The target is a plasmid stabilization system protein from Planctomycetota, possibly just one domain of it. Its binding site is mostly helical, with a nonpolar patch bordered by acidic and basic side chains.

Target sequence: MAEVVYAPEADDDLESIVGYIARDKPTAAREWLLKLRETCETIATQSGVGEERKGFGIPGCSSFSVGQYVVFFRPIEGGIEVSRVIHGSRDM

The binder is an 83-residue miniprotein that meets this site with its first two helices.

Starting design, and the current lead at the outset: SLARVLVRFIRGYPGAPPEEKKHAHEEAKKLSEDLYKKAKKEGDKLGVAGYKDAIDYLKKNPNASDKEIAEFLDKFMEKYKIQ

The two are predicted to dock like this:
């Protein structure tokens, strides 16, 4: 099975986002997290899926959206590494 | 590890009105079950143990007080070395 690795910064991002959403909308928070994980797993098996981001300047750096958040990731041996999860209205 | 995310999820609902707490508690149980299934599929032995402990606690304690939940989380985080 292809591997999904979360960088320390991505772990922090996920914890903050889930905590923020679950405070008022626990169903939405759970569904958001599971959708994010499912999408990452699919992408890890089908390398090259997702939008290429011009602003990063790194070959293979890509993103996808879940709700109003953008997930940034890059390929690694055996899968992908999620580097950040950022609210879609913010720039890097 | 998504265990930190689960802890954060559960820590968020103490202090809420009773109906909102009941809803959040049920969603925490569903999240724990989903994480458990994925941990089993992936062979993540630490995750399997942790998510099962969370499922068991949440199922056995549907009306846990804010204090009881806080005590569970303290012990859970210590057992699985979650920060």

Structures and binding changes alike come from computation, with nothing measured in the lab.

Q: What does E27M, in the binder's second helix, do?

A: The variant is predicted to bind far worse. Binder Glu27 rests against target Pro26, hydrogen-bonds to Thr27 and forms a salt bridge with Arg30. Methionine has no carboxylate for those polar bonds, a likely reason the variant cannot be placed reliably on the target.

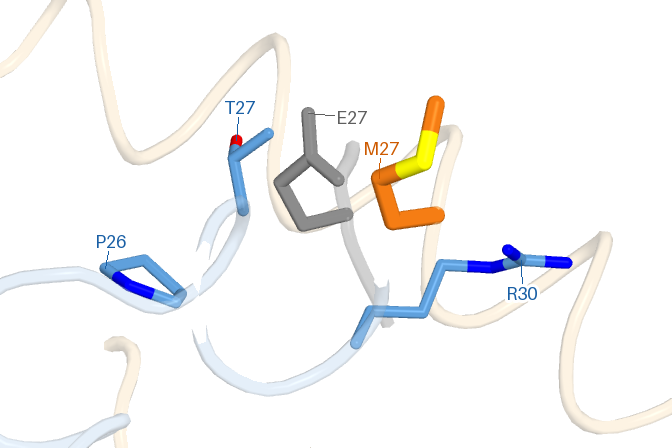
E27M is shown with the old side chain in gray, the new one in orange, and target Pro26, Thr27 and Arg30 in blue. Dashes in these pictures mark polar contacts in a single prediction; the text goes by what most predictions agree on, which may be fewer bonds.

Q: How does V5I, in the first helix, fare?

A: It is predicted to bind worse. Binder Val5 nestles among target Leu14, Val18 and Leu33. Isoleucine is also nonpolar but one carbon larger, so crowding is plausible, though there is no dependable model of the complex to confirm it.

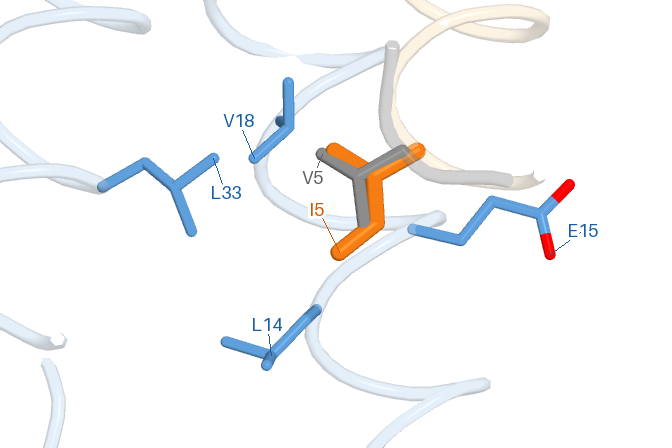
V5I appears beside target Leu14, Glu15, Val18 and Leu33.

Q: What if the second helix takes E27R, L35F and K38T together?

A: Predicted binding is far worse, with no clear placement. Binder Arg27 would face the like charge of target Arg30, and binder Lys38 gives up its salt bridge to target Glu41. Binder Leu35 only grazes target Arg37, and the three effects cannot be separated.

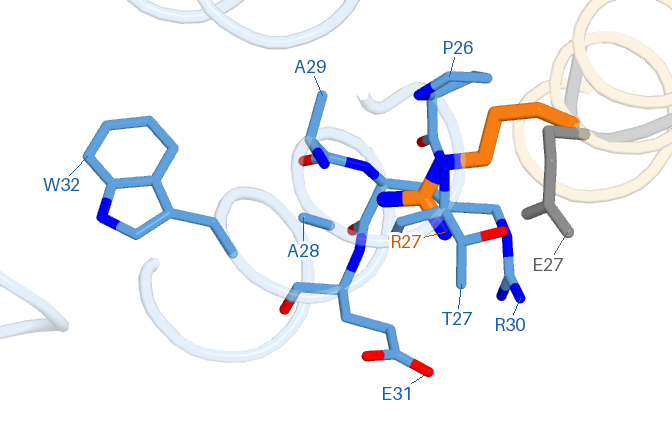
E27R is overlaid on the earlier pose, with target residues Pro26 through Trp32.

Q: What comes of combining V5L, H23K and L31F?

A: This design is predicted to bind worse, and its position is uncertain. In the current lead, binder His23 hydrogen-bonds to target Thr27, while binder Leu31 lies against target Arg30, Leu33 and Leu34. Extra bulk at binder positions 5 and 31 may fit poorly, or the histidine's bond may be missed.

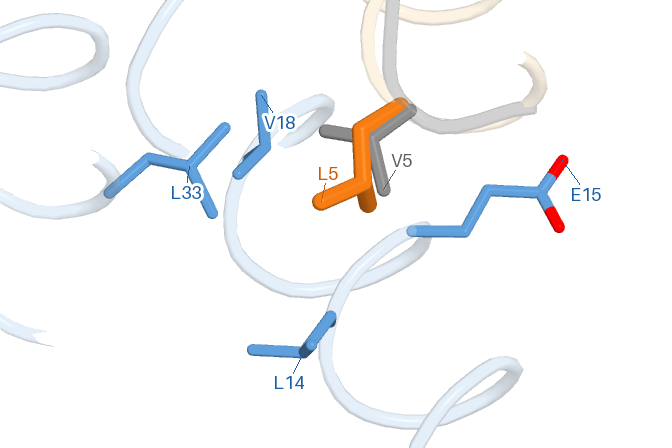
V5L is overlaid on the earlier pose near target Leu14, Glu15, Val18 and Leu33.

Q: How does the second helix take D34V?

A: The result is predicted to bind far worse, with no trustworthy pose. Binder Asp34 touches target Leu34, which might seem a good partner for valine, so that contact does not explain the loss. The negative charge may matter near the target's arginines.

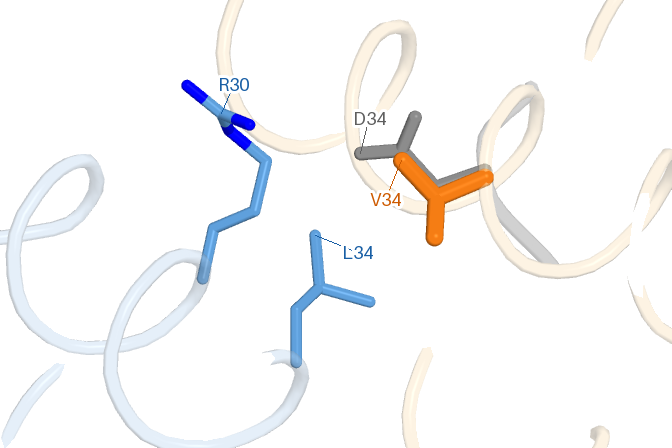
D34V is overlaid on the earlier pose beside target Arg30 and Leu34.

Q: What happens with F9I in the first helix?

A: Binding is predicted to worsen. The ring of binder Phe9 spans target Val18, Ala22, Pro26, Ala29 and Arg30. The smaller, branched isoleucine probably cannot cover that surface, although its own contacts remain unresolved.

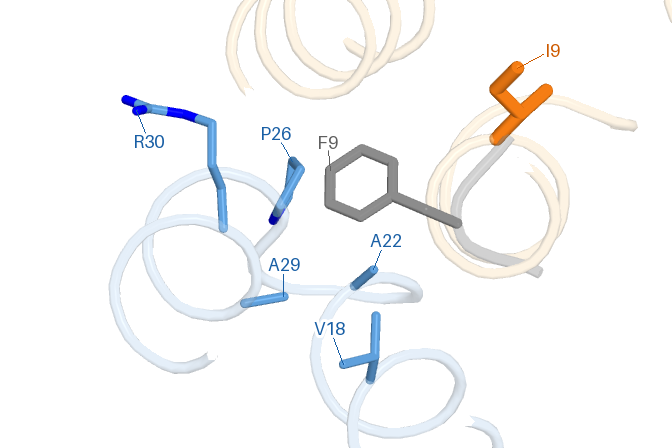
F9I is overlaid on the earlier pose among target Val18, Ala22, Pro26, Ala29 and Arg30.

Q: Where do R4N, E27Q and L35I take the design?

A: Together they are predicted to make it bind far worse, without a settled placement. Neutral amides cannot keep the salt bridges from binder Arg4 to target Asp12 and Glu15, or from binder Glu27 to target Arg30. The outcome fits the other Glu27 replacements, but this trial isolates no edit.

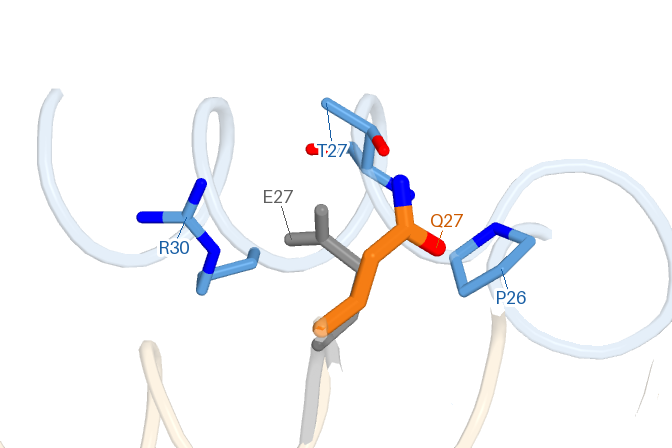
E27Q is overlaid on the earlier pose with target Pro26, Thr27 and Arg30.

Q: What does L35D do on its own?

A: The variant is predicted to bind about as well, and the current lead stays. Binder Leu35 just brushes target Arg37, and aspartate finds no lasting partner. The position seems to contribute little directly, although the binder adopts a different pose.

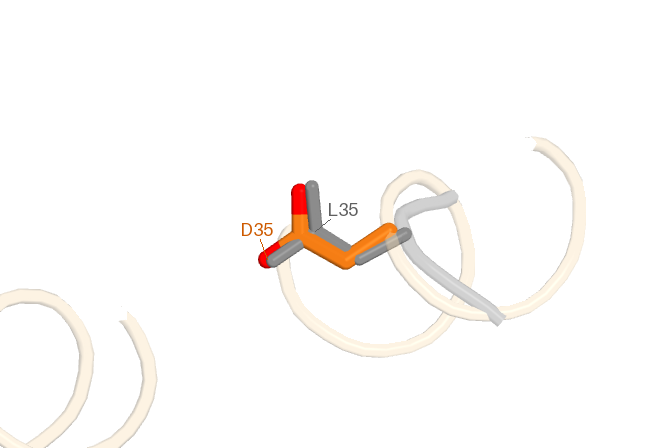
L35D is shown with the old binder laid onto the new pose and no target residue close enough to draw.

Q: How do H23K, K30E and I69F work as a set?

A: The set is predicted to bind worse and gives no reliable pose. K30E should relieve the repulsion between binder Lys30 and target Arg30, but H23K removes a histidine that meets target Pro26 and Thr27. Binder Ile69, in the fourth helix, has no stable target contact, so any effect there may act through the fold.

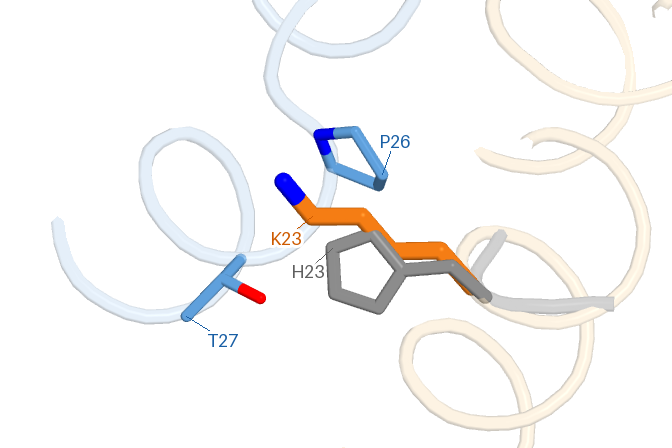
H23K is overlaid on the earlier pose next to target Pro26 and Thr27.

Q: What about E27H alone?

A: It is predicted to bind far worse, and its placement is unclear. Histidine can form hydrogen bonds but offers no negative charge to target Arg30. Methionine, arginine and glutamine share that lack, which suggests that binder position 27 needs an acid.

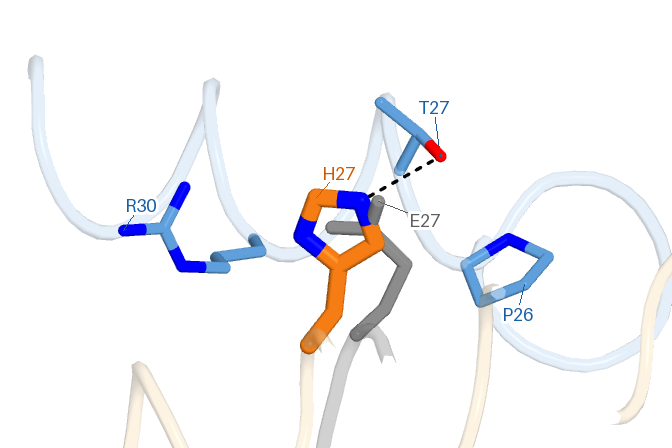
E27H appears with target Pro26, Thr27 and Arg30.

Q: What follows from R4A in the first helix?

A: This variant is predicted to bind better and becomes the current lead. Alanine gives up the salt bridges to target Asp12 and Glu15 and simply rests against Glu15. Binder Val5 also gains contact with target Glu15 and loses Leu33. These contacts do not readily explain the gain, though alanine's preference for helices may contribute.

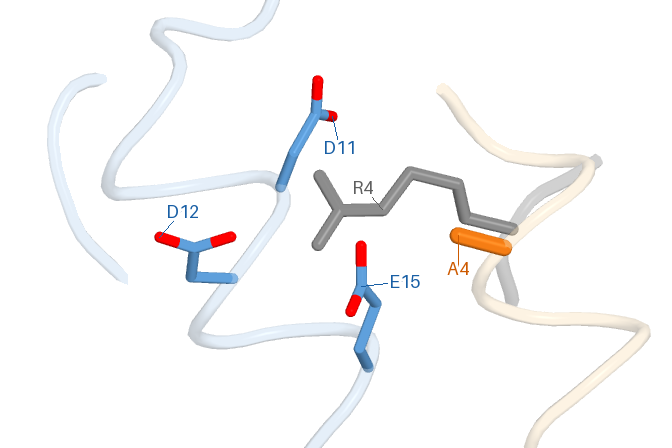
R4A appears beside target Asp11, Asp12 and Glu15.

Q: With Ala4 now in the binder, what does K29L do?

A: Predicted binding becomes far worse, and the complex is poorly defined. Binder Lys29, in the second helix, makes no consistent contact with the target, so the interface offers no explanation.

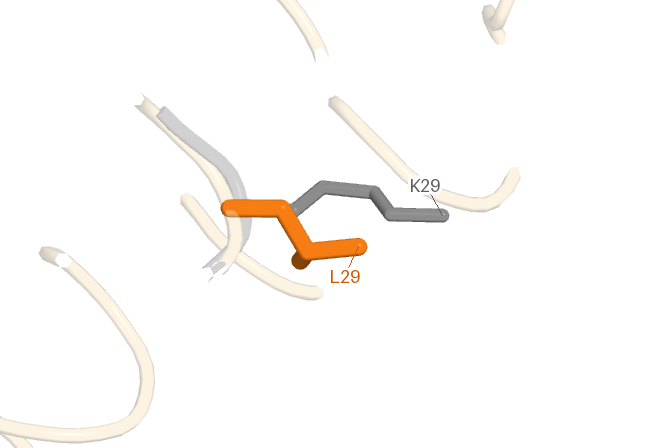
K29L is overlaid on the earlier pose, with no target residue near enough to draw.

Q: How does the first helix respond to V5Y, R8Q and F9Q?

A: The design is predicted to bind far worse and cannot be positioned with confidence. Tyrosine may be too large for the space by target Leu14 and Val18, while binder Gln9 puts a polar group where the ring lay. Binder Arg8, which leans on target Glu15, also loses its charge. Any of these could contribute.

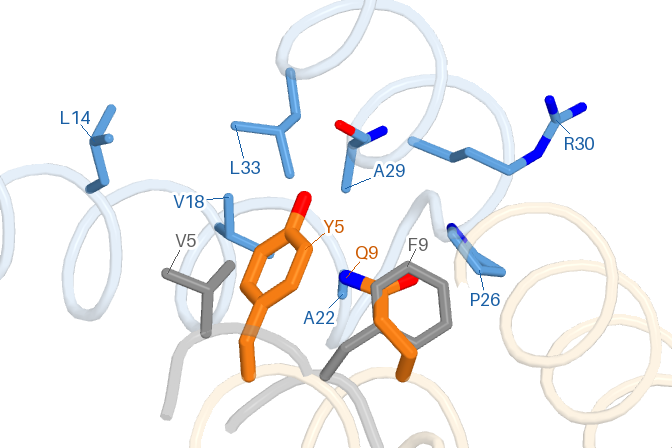
V5Y and F9Q are overlaid on the earlier pose with target Leu14, Val18, Ala22, Pro26, Ala29, Arg30 and Leu33.

Q: What is the effect of S1R, V5L and K38D?

A: The combination is predicted to bind worse. Binder Arg1, like the serine before it, only skims target Asp11. Binder Leu5 keeps target Leu14 but trades Glu15 and Val18 for Leu33 and Arg37, and binder Ala4 also leaves target Glu15. At binder position 38, the salt bridge switches from target Glu41 to Arg37. The new contacts apparently do not repay the lost ones.

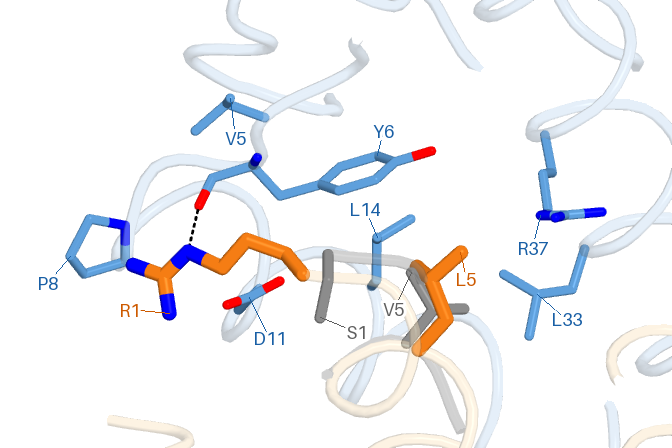
V5L and S1R are shown with the old binder laid onto the new pose, near target residues including Asp11, Leu14, Leu33 and Arg37.

Q: What happens when A4R, E20K and K29L arrive together?

A: This design is predicted to bind far better and becomes the current lead, with all three edits kept. Binder Arg4 regains its salt bridges to target Asp12 and Glu15 and lies against Asp11. Binder Lys20, in the second helix, hydrogen-bonds to the backbone of target Asp24, whereas glutamate had no steady partner. A positive charge plausibly suits that acidic neighbor.

Elsewhere, binder Leu2, Val5 and Arg8 pick up target Tyr6, Leu33 and Gly19, respectively. Binder Val5 leaves target Glu15, and binder Asp34 loses a salt bridge it had with target Arg30. Binder Leu29 still has no lasting target contact. Since alanine outranked arginine at position 4 and K29L alone fared poorly, E20K is a tempting explanation, but it is not tested alone and the edits may depend on one another.

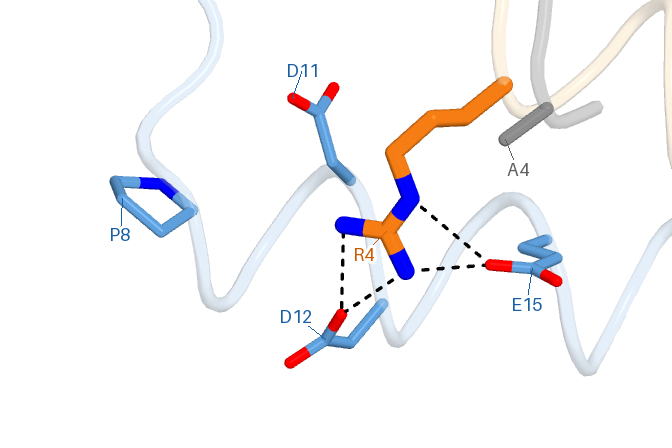
A4R appears with target Pro8, Asp11, Asp12 and Glu15.

Q: What do G12D, L35A and K41R do to this design?

A: It is predicted to bind far worse, so the edits are dropped. The pose changes: binder Gly12, in the first helix, lightly touches target Arg23, whereas its replacement grazes Arg37. Binder Ala35 loses leucine's faint contact with target Arg37, and binder position 41 has no steady partner either way. Such marginal contacts do not identify a cause.

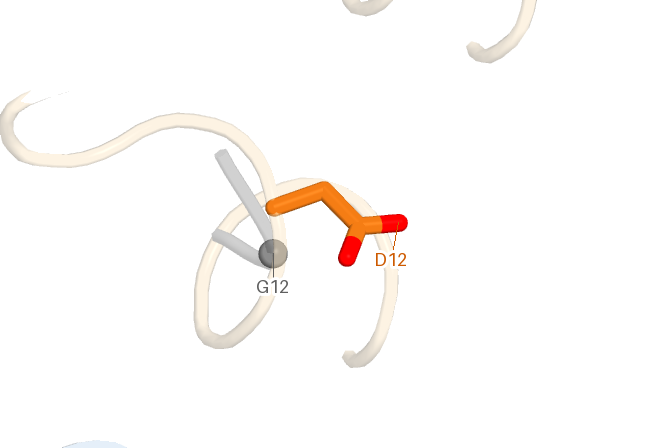
G12D is shown with the old binder laid onto the new pose and no target residue within drawing range.

The best design overall comes from the trial of A4R, E20K and K29L. With Arg4 restored, it differs from the start only by E20K and K29L, and it is predicted to bind far better, with a confidently modelled interface.

Final sequence: SLARVLVRFIRGYPGAPPEKKKHAHEEALKLSEDLYKKAKKEGDKLGVAGYKDAIDYLKKNPNASDKEIAEFLDKFMEKYKIQ

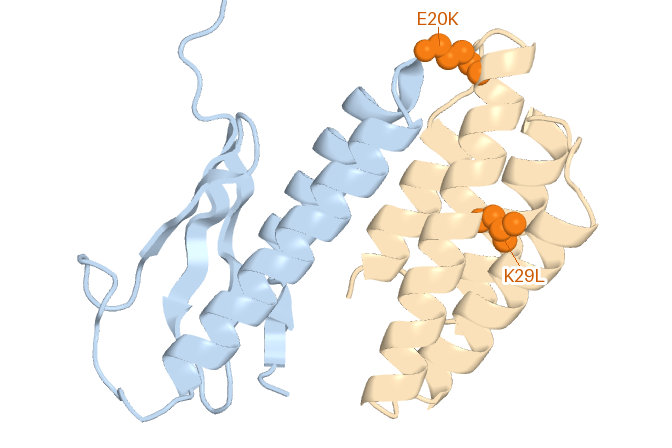
The whole final complex shows the target in pale blue and the binder in pale orange, with side chains that differ from the start as orange spheres.

The predictions favor a nonpolar center made of binder Val5, Phe9 and Leu31: a compact valine against target Leu14, Val18 and Leu33, an aromatic ring reaching from target Val18 to Arg30, and a leucine beside target Leu33 and Leu34. The clearest polar preference is for binder Glu27, paired with target Thr27 and Arg30. Binder Asp34 is also worth keeping, and in the final model it forms a salt bridge with target Arg37.

Around this center, the favored design sets binder Arg4 by target Asp12 and Glu15, binder Lys20 by the backbone of target Asp24, binder His23 by target Thr27, and binder Lys38 by target Glu41. Support for each of these is less direct, and alanine also serves at position 4. The predictions argue against enlarging Val5, shrinking Phe9 or removing the acids at binder positions 27 and 34. They also caution against assuming that an edit away from the interface, such as K29L, behaves alike in every design.